A methionine on a loop is the most distinctive residue of this site on the DUF488 domain-containing protein. Beside it, two helices present a nonpolar patch of leucines, isoleucines and alanine, edged by polar and charged side chains. All structures and binding effects described here come from computation, not measurement.

The target sequence: MALENNIFSIGYGNKDINDFILELESFRIEFLIDIRSKPYSKFNEMFNQKLLKLAIETRGIKYGFMGDSLGGLPSDRSCYTQNNKVDYNILKTKDFFIEGLKRLQDANEKKYKVCVMCSESNPKDCHRAKLIGVELQKVGIELRHIIGVSKEKTQIQVISEITKGDGLTTLFGEDNLTSRKKYI

The starting design, a 65-residue minibinder: SYENEMKKRAGEEVIAKIKGRGVNYKEAKSADEMLENFREMLEAAKGDDEMIRQVLDFMQPKANQ

Predicted structure:
């Protein structure tokens, strides 16, 4: 069955805001969903929440904040290992995350072009790929990672880069539990 | 000050164009006042993609500025 894939991701890194907007517009993004647990950036202050919202809404792109549900640094301390690292296998089971993911699923079903946003330039370094993209794929949605004007990578491509071709099982299955122990 | 930051980052051309559209640009005394100035500038630029781009450039912090 062919997948209907209207959910995107983007990272701003050190991008100029006009370049960031051009990338969004090249995919006709309607909603930018900020999934940063802390929507602030000292290194690229234009992407602080208030300035960012003002900028993109002037261009007709609606801003939403879902850092409390889809953020990579949840406030629920049960999501953390003893070394204060986030355990995605625990996080993905939380009601707030499941609700956030459901909202992305509902938007996809309604064919809204929605882009989730975090700071990391490369999706492989961000929870948007390693957590959200993985969980969306399990429910039949291939997250589309914007990497430039009219340029994208599929979730499959990004996972292949992370695992060097070993696939999803290495990242978030039994092997991923082992991999997280190495990060301690 | 916030006003000094705006002057350093703005071409005086952008401010002049906004004033030409009847927007009263005021010196900002706080971050909130600066945001309101930006909102008014962007509203005045609405429908003019090049002016919006120029205002957004004006709003951006510049490294080493």
């Amino acid at each position: 069955m062919a997948l209907e894939n209207n959910i995107f991701s983007i990272g701003y890194g050190n991008k100029d805001i006009n370049d960031f907007i051009l990338e969004l517009e090249s995919f006709r993004i309607e909603f930018l969903i900020d999934i940063r647990s802390k929507p602030y950036s000292k290194f690229n202050e234009m992407f602080n929440q208030k300035l960012l919202k003002l900028a993109i809404e002037t261009r007709g792109i609606k801003y939403g904040f879902m850092g409390d549900s889809l953020g990579g640094l949840p406030s629920d301390r049960s999501c953390y290992t003893q070394n204060n690292k986030v355990d995605y296998n625990i996080l993905k089971t939380k009601d707030f995350f499941i609700e956030g993911l459901k909202r992305l699923q509902d938007a996809n079903e309604k064919k809204y072009k929605v882009c989730v946003m975090c700071s990391e330039s490369n999706p492989k370094d961000c929870h948007r790929a390693k957590l959200i993209g993985v969980e969306l794929q399990k429910v039949g949605i291939e997250l589309r990672h914007i990497i430039g004007v009219s340029k994208e990578k599929t979730q499959i491509q990004v996972i292949s880069e992370i695992t060097k071709g070993d696939g999803l099982t290495t990242l978030f299955g039994e092997d991923n539990l082992t991999s997280r122990k190495k990060y301690i | 000050s916030y006003e000094n930051e705006m002057k350093k980052r703005a071409g005086e051309e952008v401010i002049a164009k906004i004033k030409g559209r009847g927007v009263n640009y005021k010196e900002a005394k706080s971050a909130d006042e600066m945001l309101e100035n930006f909102r008014e500038m962007l509203e005045a630029a609405k429908g003019d993609d090049e002016m919006i781009r120029q205002v957004l450039d004006f709003m951006q912090p510049k490294a080493n500025q």

From the binder's second helix, L35, F38, R39 and L42 lie along target K50, L51, L54 and T58. From its third helix, I52, R53, L56 and D57 meet target T58, A55 and N18, while binder M59, Q60 and P61 gather around the target's methionine, M46. This design is the current lead at the outset.

What happens with I to A at position 18 and D to S at position 57?

Result: Predicted binding is greatly improved, and this variant becomes the current lead. Binder D57 hydrogen bonds to target N18 but sits near another negative charge, target D16. S57 keeps the hydrogen bond without the charge, which plausibly relieves repulsion. Binder position 18, in the first helix, has no lasting target contact as either residue. The serine offers the clearer explanation, although the two replacements are not tested apart.

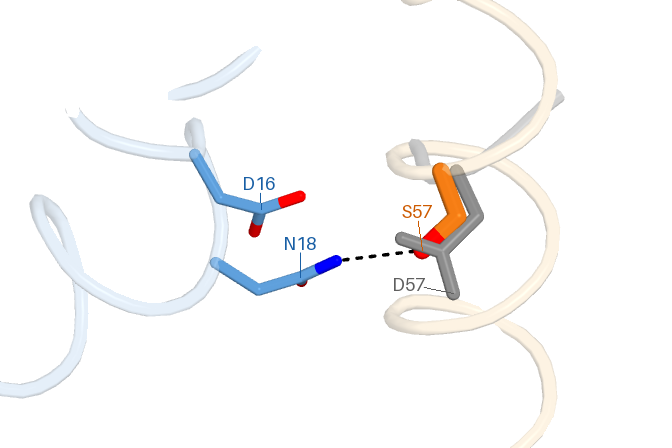
D to S at position 57 beside target D16 and N18, with the old side chain gray, the new one orange and the target's residues blue. These views use one predicted model apiece and draw its polar contacts as dashes; only those that persist from model to model count as bonds in the text.

How does R to A at position 39 fare?

Result: The variant comes out far behind in the prediction, so R39 stays. In the current lead, this second-helix arginine rests against target L54, whereas the alanine variant cannot be placed reliably on the target. Arginine has a long nonpolar stem beneath its charged tip, and alanine is probably too short to cover the leucine in the same way.

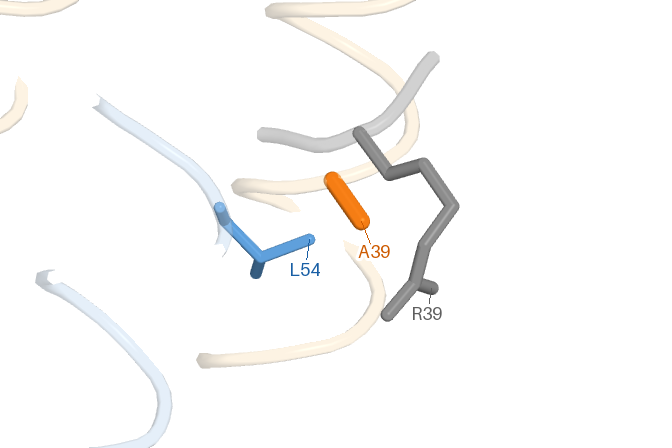
R to A at position 39, shown with target L54.

What about I to F at position 52 together with Q to R at position 60?

Result: The calculation disfavors the pair, and neither replacement is kept. Binder I52 touches target T58, and the larger F52 reaches target I21 and R59 as well. Binder Q60, however, lies against target D16, I17 and M46 and hydrogen bonds to D16 and the I17 backbone, while R60 retains only the M46 contact. Binder M59 also loses target M46 and L54. These losses may outweigh the ring's added reach, but the blame cannot be assigned to one replacement.

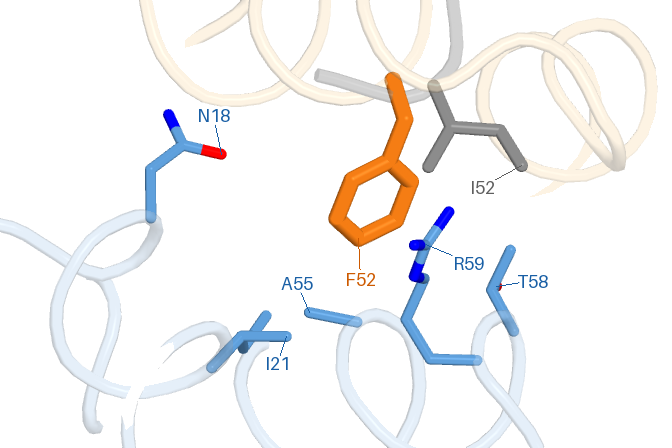
I to F at position 52 among target N18, I21, A55, T58 and R59.

What follows from L to F at position 42 plus I to G at position 52?

Result: The predicted effect is strongly negative, leaving the current lead in place. Binder L42 touches target L54 and T58, and binder I52 meets the same threonine from the neighboring helix. After the replacements, no dependable binding arrangement emerges. Glycine removes a side chain and tends to loosen a helix, while phenylalanine adds bulk, so either could disturb this end of the interface.

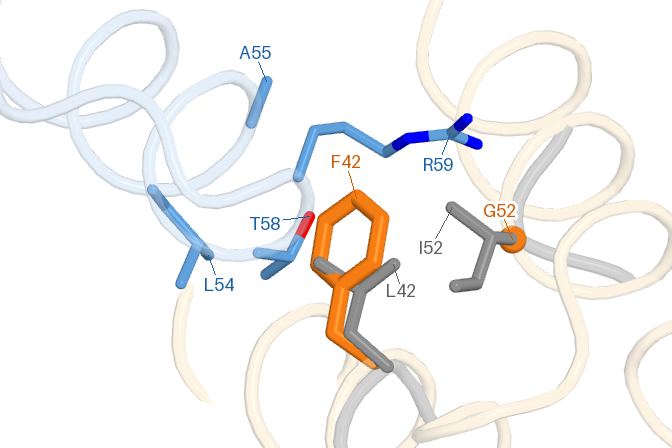
L to F at position 42 and I to G at position 52, near target L54, A55, T58 and R59.

What does N to P at position 24 do?

Result: It is predicted to be very harmful and is dropped. Binder N24 sits in a loop with no persistent target contact, yet the proline variant's placement is uncertain. Contacts do not explain this. Proline restricts the backbone, so it may alter a turn that positions the helices.

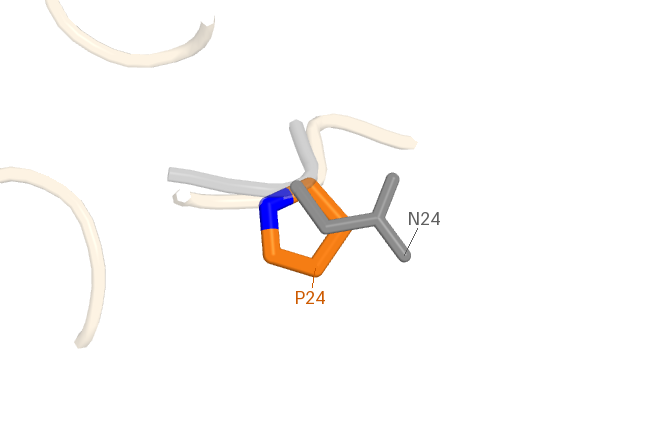
N to P at position 24, with no target residue near enough to draw.

And L to F at position 42 on its own?

Result: Predicted binding is sharply reduced, and L42 is retained. The leucine lies across target L54 and T58, but the phenylalanine variant yields no trustworthy complex to compare. This replacement alone is therefore enough to upset the current lead, perhaps because these particular surroundings accommodate a rigid ring poorly.

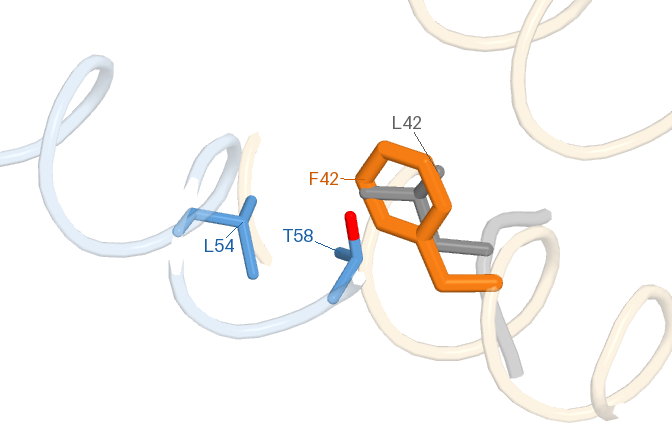
L to F at position 42, facing target L54 and T58.

How does the design respond to L to D at position 35 and R to G at position 53?

Result: This variant is heavily disfavored by the calculation and is set aside. Binder L35 leans on target K50, while binder R53 touches target N18 and hydrogen bonds to it through the backbone. The variant has no clear docking position. Aspartate might seem a match for lysine, but it also brings charge near the target's leucines, and glycine may weaken the third helix. Their separate effects are unknown.

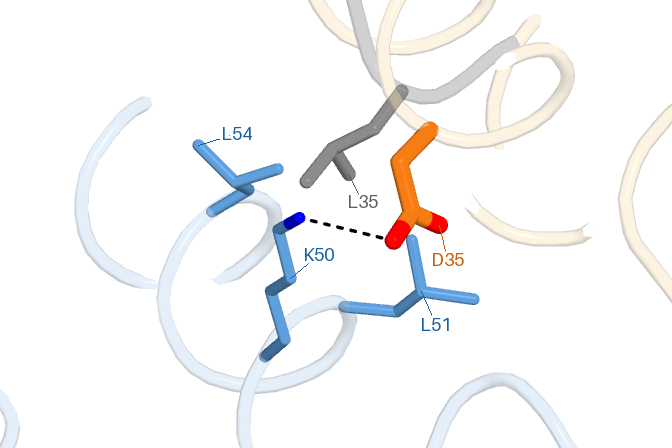
L to D at position 35, next to target K50, L51 and L54.

What comes of D to M at position 32 with L to Q at position 56?

Result: The pair falls far behind in the prediction and is not carried forward. In the current lead, binder D32 forms a salt bridge with target K50, and binder L56 nestles against target N18 and A55. The variant's contacts are too uncertain to read. Methionine cannot form that bridge, and glutamine puts a polar group into a largely nonpolar spot, so both may contribute.

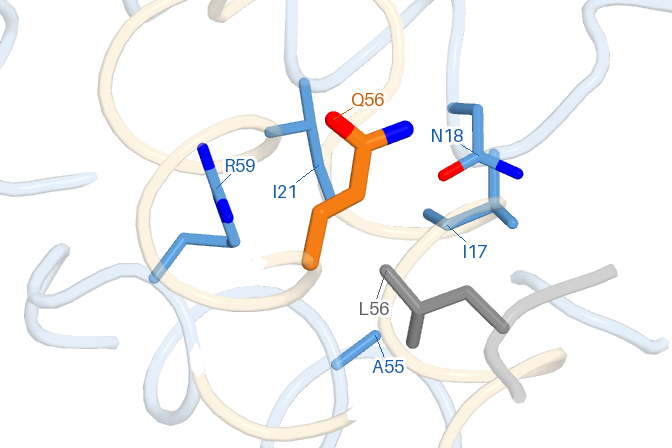
L to Q at position 56, with the variant overlaid on the earlier design's pose, among target I17, N18, I21, A55 and R59.

What if the only replacement is L to T at position 56?

Result: The predicted effect is large and negative, so L56 remains. The leucine's contacts with target N18 and A55 give way to a complex that cannot be modelled with confidence. Threonine is shorter, more polar and less suited to a helix. Along with the glutamine variant, this suggests that the position needs a substantial nonpolar side chain.

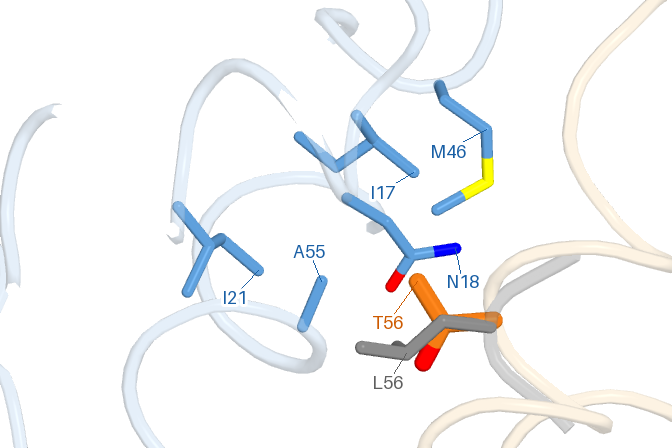
L to T at position 56, surrounded by target I17, N18, I21, M46 and A55.

Where does P to L at position 61 leave the design?

Result: It comes out far ahead in the prediction and becomes the current lead. Binder P61 touches target E45 and M46, whereas L61 has no regular target contact, so the benefit appears indirect. Binder Q60 trades its hydrogen bond to target D16 for bonds to target N44 and the K15 backbone. Binder A63 gains contact with target E45, although the salt bridge from binder D32 to target K50 is lost. Proline interrupts helical hydrogen bonding, and removing it may let the end of the third helix settle against the target's loops.

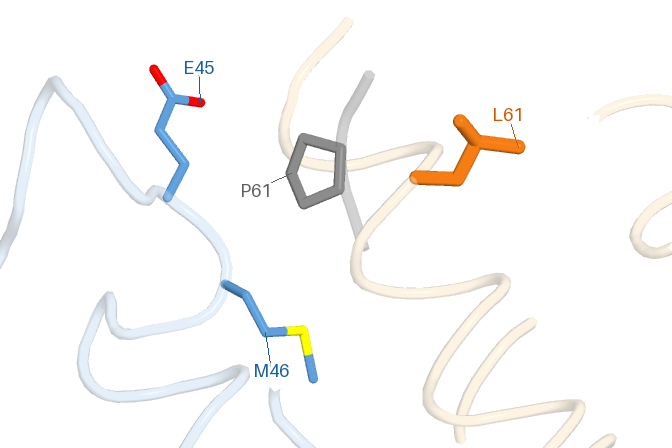
P to L at position 61, beside target E45 and M46.

What is the effect of V to A at position 14?

Result: The replacement is predicted to be helpful and joins the current lead. Neither residue at this first-helix position holds a contact with the target. Elsewhere, binder K7 gains a salt bridge with target D16, binder L35 takes over from F38 in touching target L51, and binder A63 leaves target E45. Alanine is small and favors helices, so a subtle adjustment of the binder's fold is a possible cause.

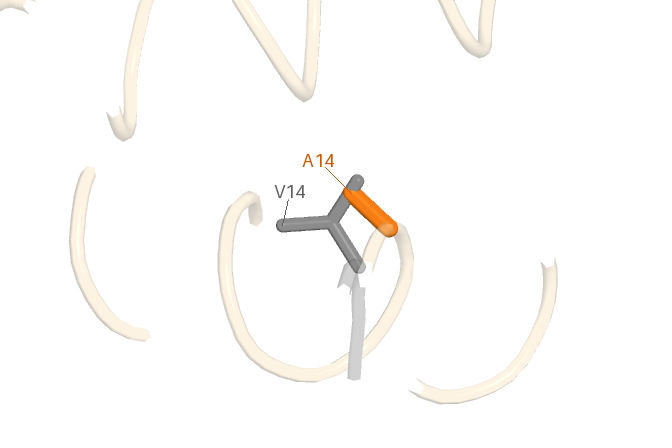
V to A at position 14, with no target residue within drawing range.

How do Y to F at position 25 and M to E at position 34 work out?

Result: Predicted binding is reduced, and both are discarded. Neither binder position, 25 in a loop or 34 in the second helix, consistently touches the target before or after. Binder F38 and A63 even regain target L51 and E45, respectively, so the contacts do not account for the decline. The cost may lie within the binder's own fold.

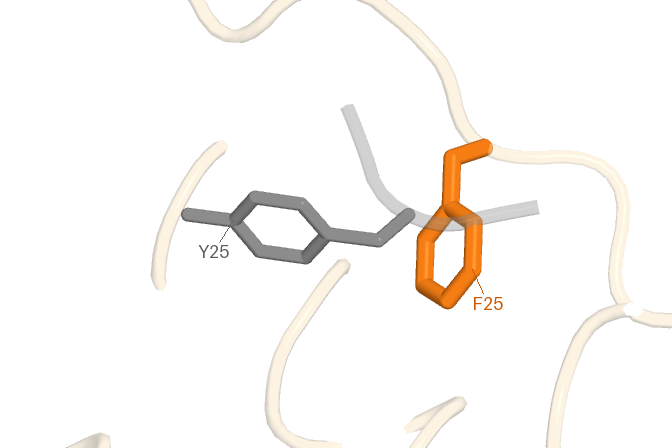
Y to F at position 25, with the old binder overlaid on the new pose and no target residue close enough to show.

What does L to Q at position 35 bring?

Result: The calculation disfavors it, and the current lead stands. Binder L35 now spans target K50, L51 and L54, while Q35 touches only K50. A renewed contact between binder A63 and target E45 apparently does not compensate. The polar amide is likely a poor partner for the target's leucines.

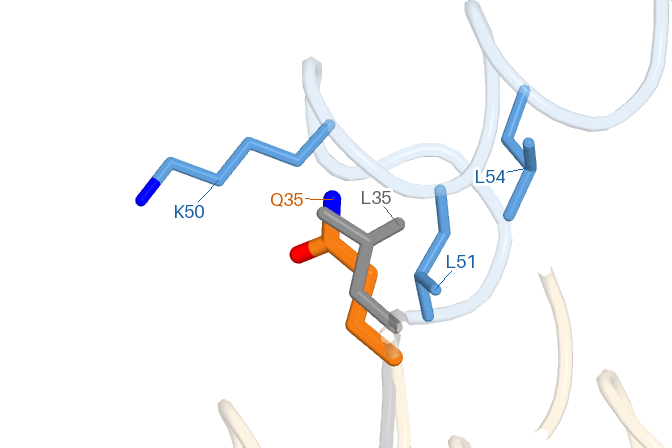
L to Q at position 35, shown with target K50, L51 and L54.

And L to I at position 35?

Result: Predicted binding is essentially unchanged, and the current lead keeps L35. Isoleucine preserves the contacts with target K50 and L51 while giving up target L54. Compared with glutamine, it suggests that staying nonpolar and covering target L51 matter more here than exact shape.

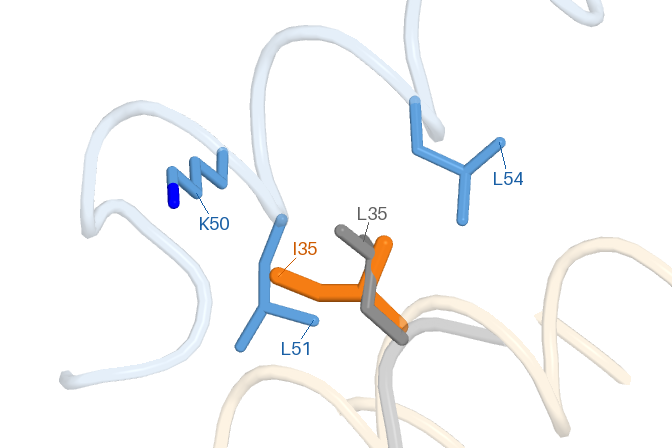
L to I at position 35, opposite target K50, L51 and L54.

How does S to T at position 57 compare?

Result: The variant comes out behind in the prediction, so S57 stays. Both side chains hydrogen bond to target N18. With threonine, binder K7 loses its salt bridge to target D16, although binder F38 and A63 pick up target L51 and E45, respectively. The extra methyl group may crowd this polar edge or suit the helix less well.

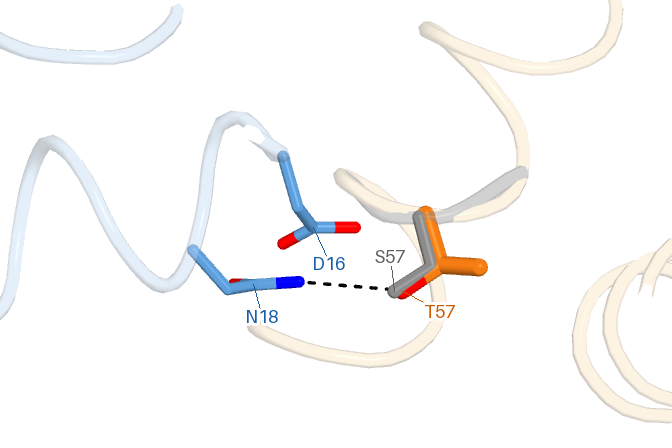
S to T at position 57, near target D16 and N18.

What happens when L to M at position 35 accompanies L to F at position 42?

Result: The pair is predicted to be about harmless, with no clear gain, and is not adopted. Binder M35 keeps the leucine's contacts with target K50, L51 and L54, and binder F42 keeps those with target L54 and T58. Binder L56 gains target I17, N18 and I21, while binder R39 loses target L54 and binder I52 loses target T58. Phenylalanine at position 42 is thus tolerated here, despite its earlier showing. Methionine cannot take the credit by default, since this variant also carries A14 and L61.

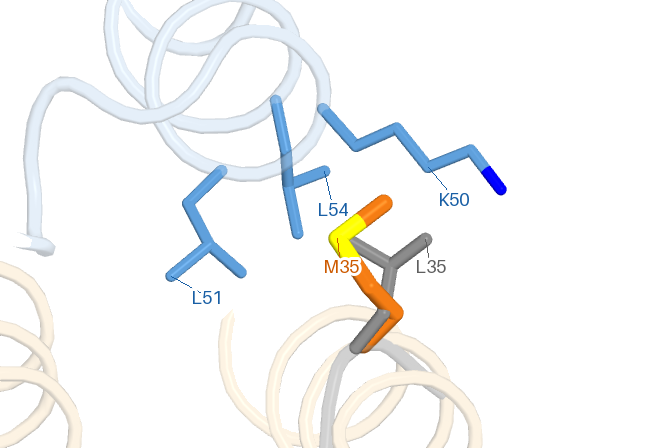
L to M at position 35, alongside target K50, L51 and L54.

The best design overall comes out far ahead of the start in the prediction, with a confidently modelled interface. It carries V to A at position 14, I to A at position 18, D to S at position 57 and P to L at position 61.

Its sequence: SYENEMKKRAGEEAIAKAKGRGVNYKEAKSADEMLENFREMLEAAKGDDEMIRQVLSFMQLKANQ

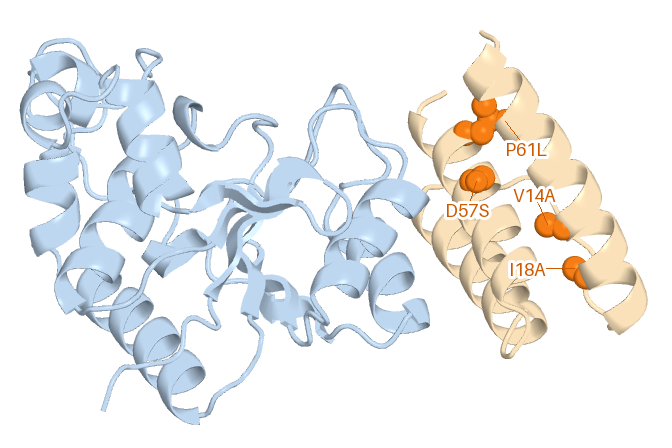
The whole final complex, with the target pale blue, the binder pale orange and the side chains that differ from the start as orange spheres.

What does this target want from a binder?

The predictions favor nonpolar cover over target M46, L51, L54, A55 and T58, supplied by binder L35, L42, I52, L56, M59 and the stem of R39. Position 35 accepts leucine, isoleucine or, in the pairing tried, methionine. Leucine is favored at position 56 and is the safer choice at 42, where phenylalanine depends on context.

At the polar edge, they favor a small, neutral S57 bonding to target N18, which binder R53 also holds, and a positive K7 opposite target D16. Binder Q60 hydrogen bonds to target N44 and the backbone of K15 and I17, and binder N64 to target N44 and the backbone of E45 and M46. Alanine at binder position 14 and leucine at 61 appear to help indirectly.

The predictions argue against proline at binder positions 24 and 61, polar residues at 35 and 56, a shortened side chain at 39, threonine at 57 and, less certainly, a negative charge facing target D16.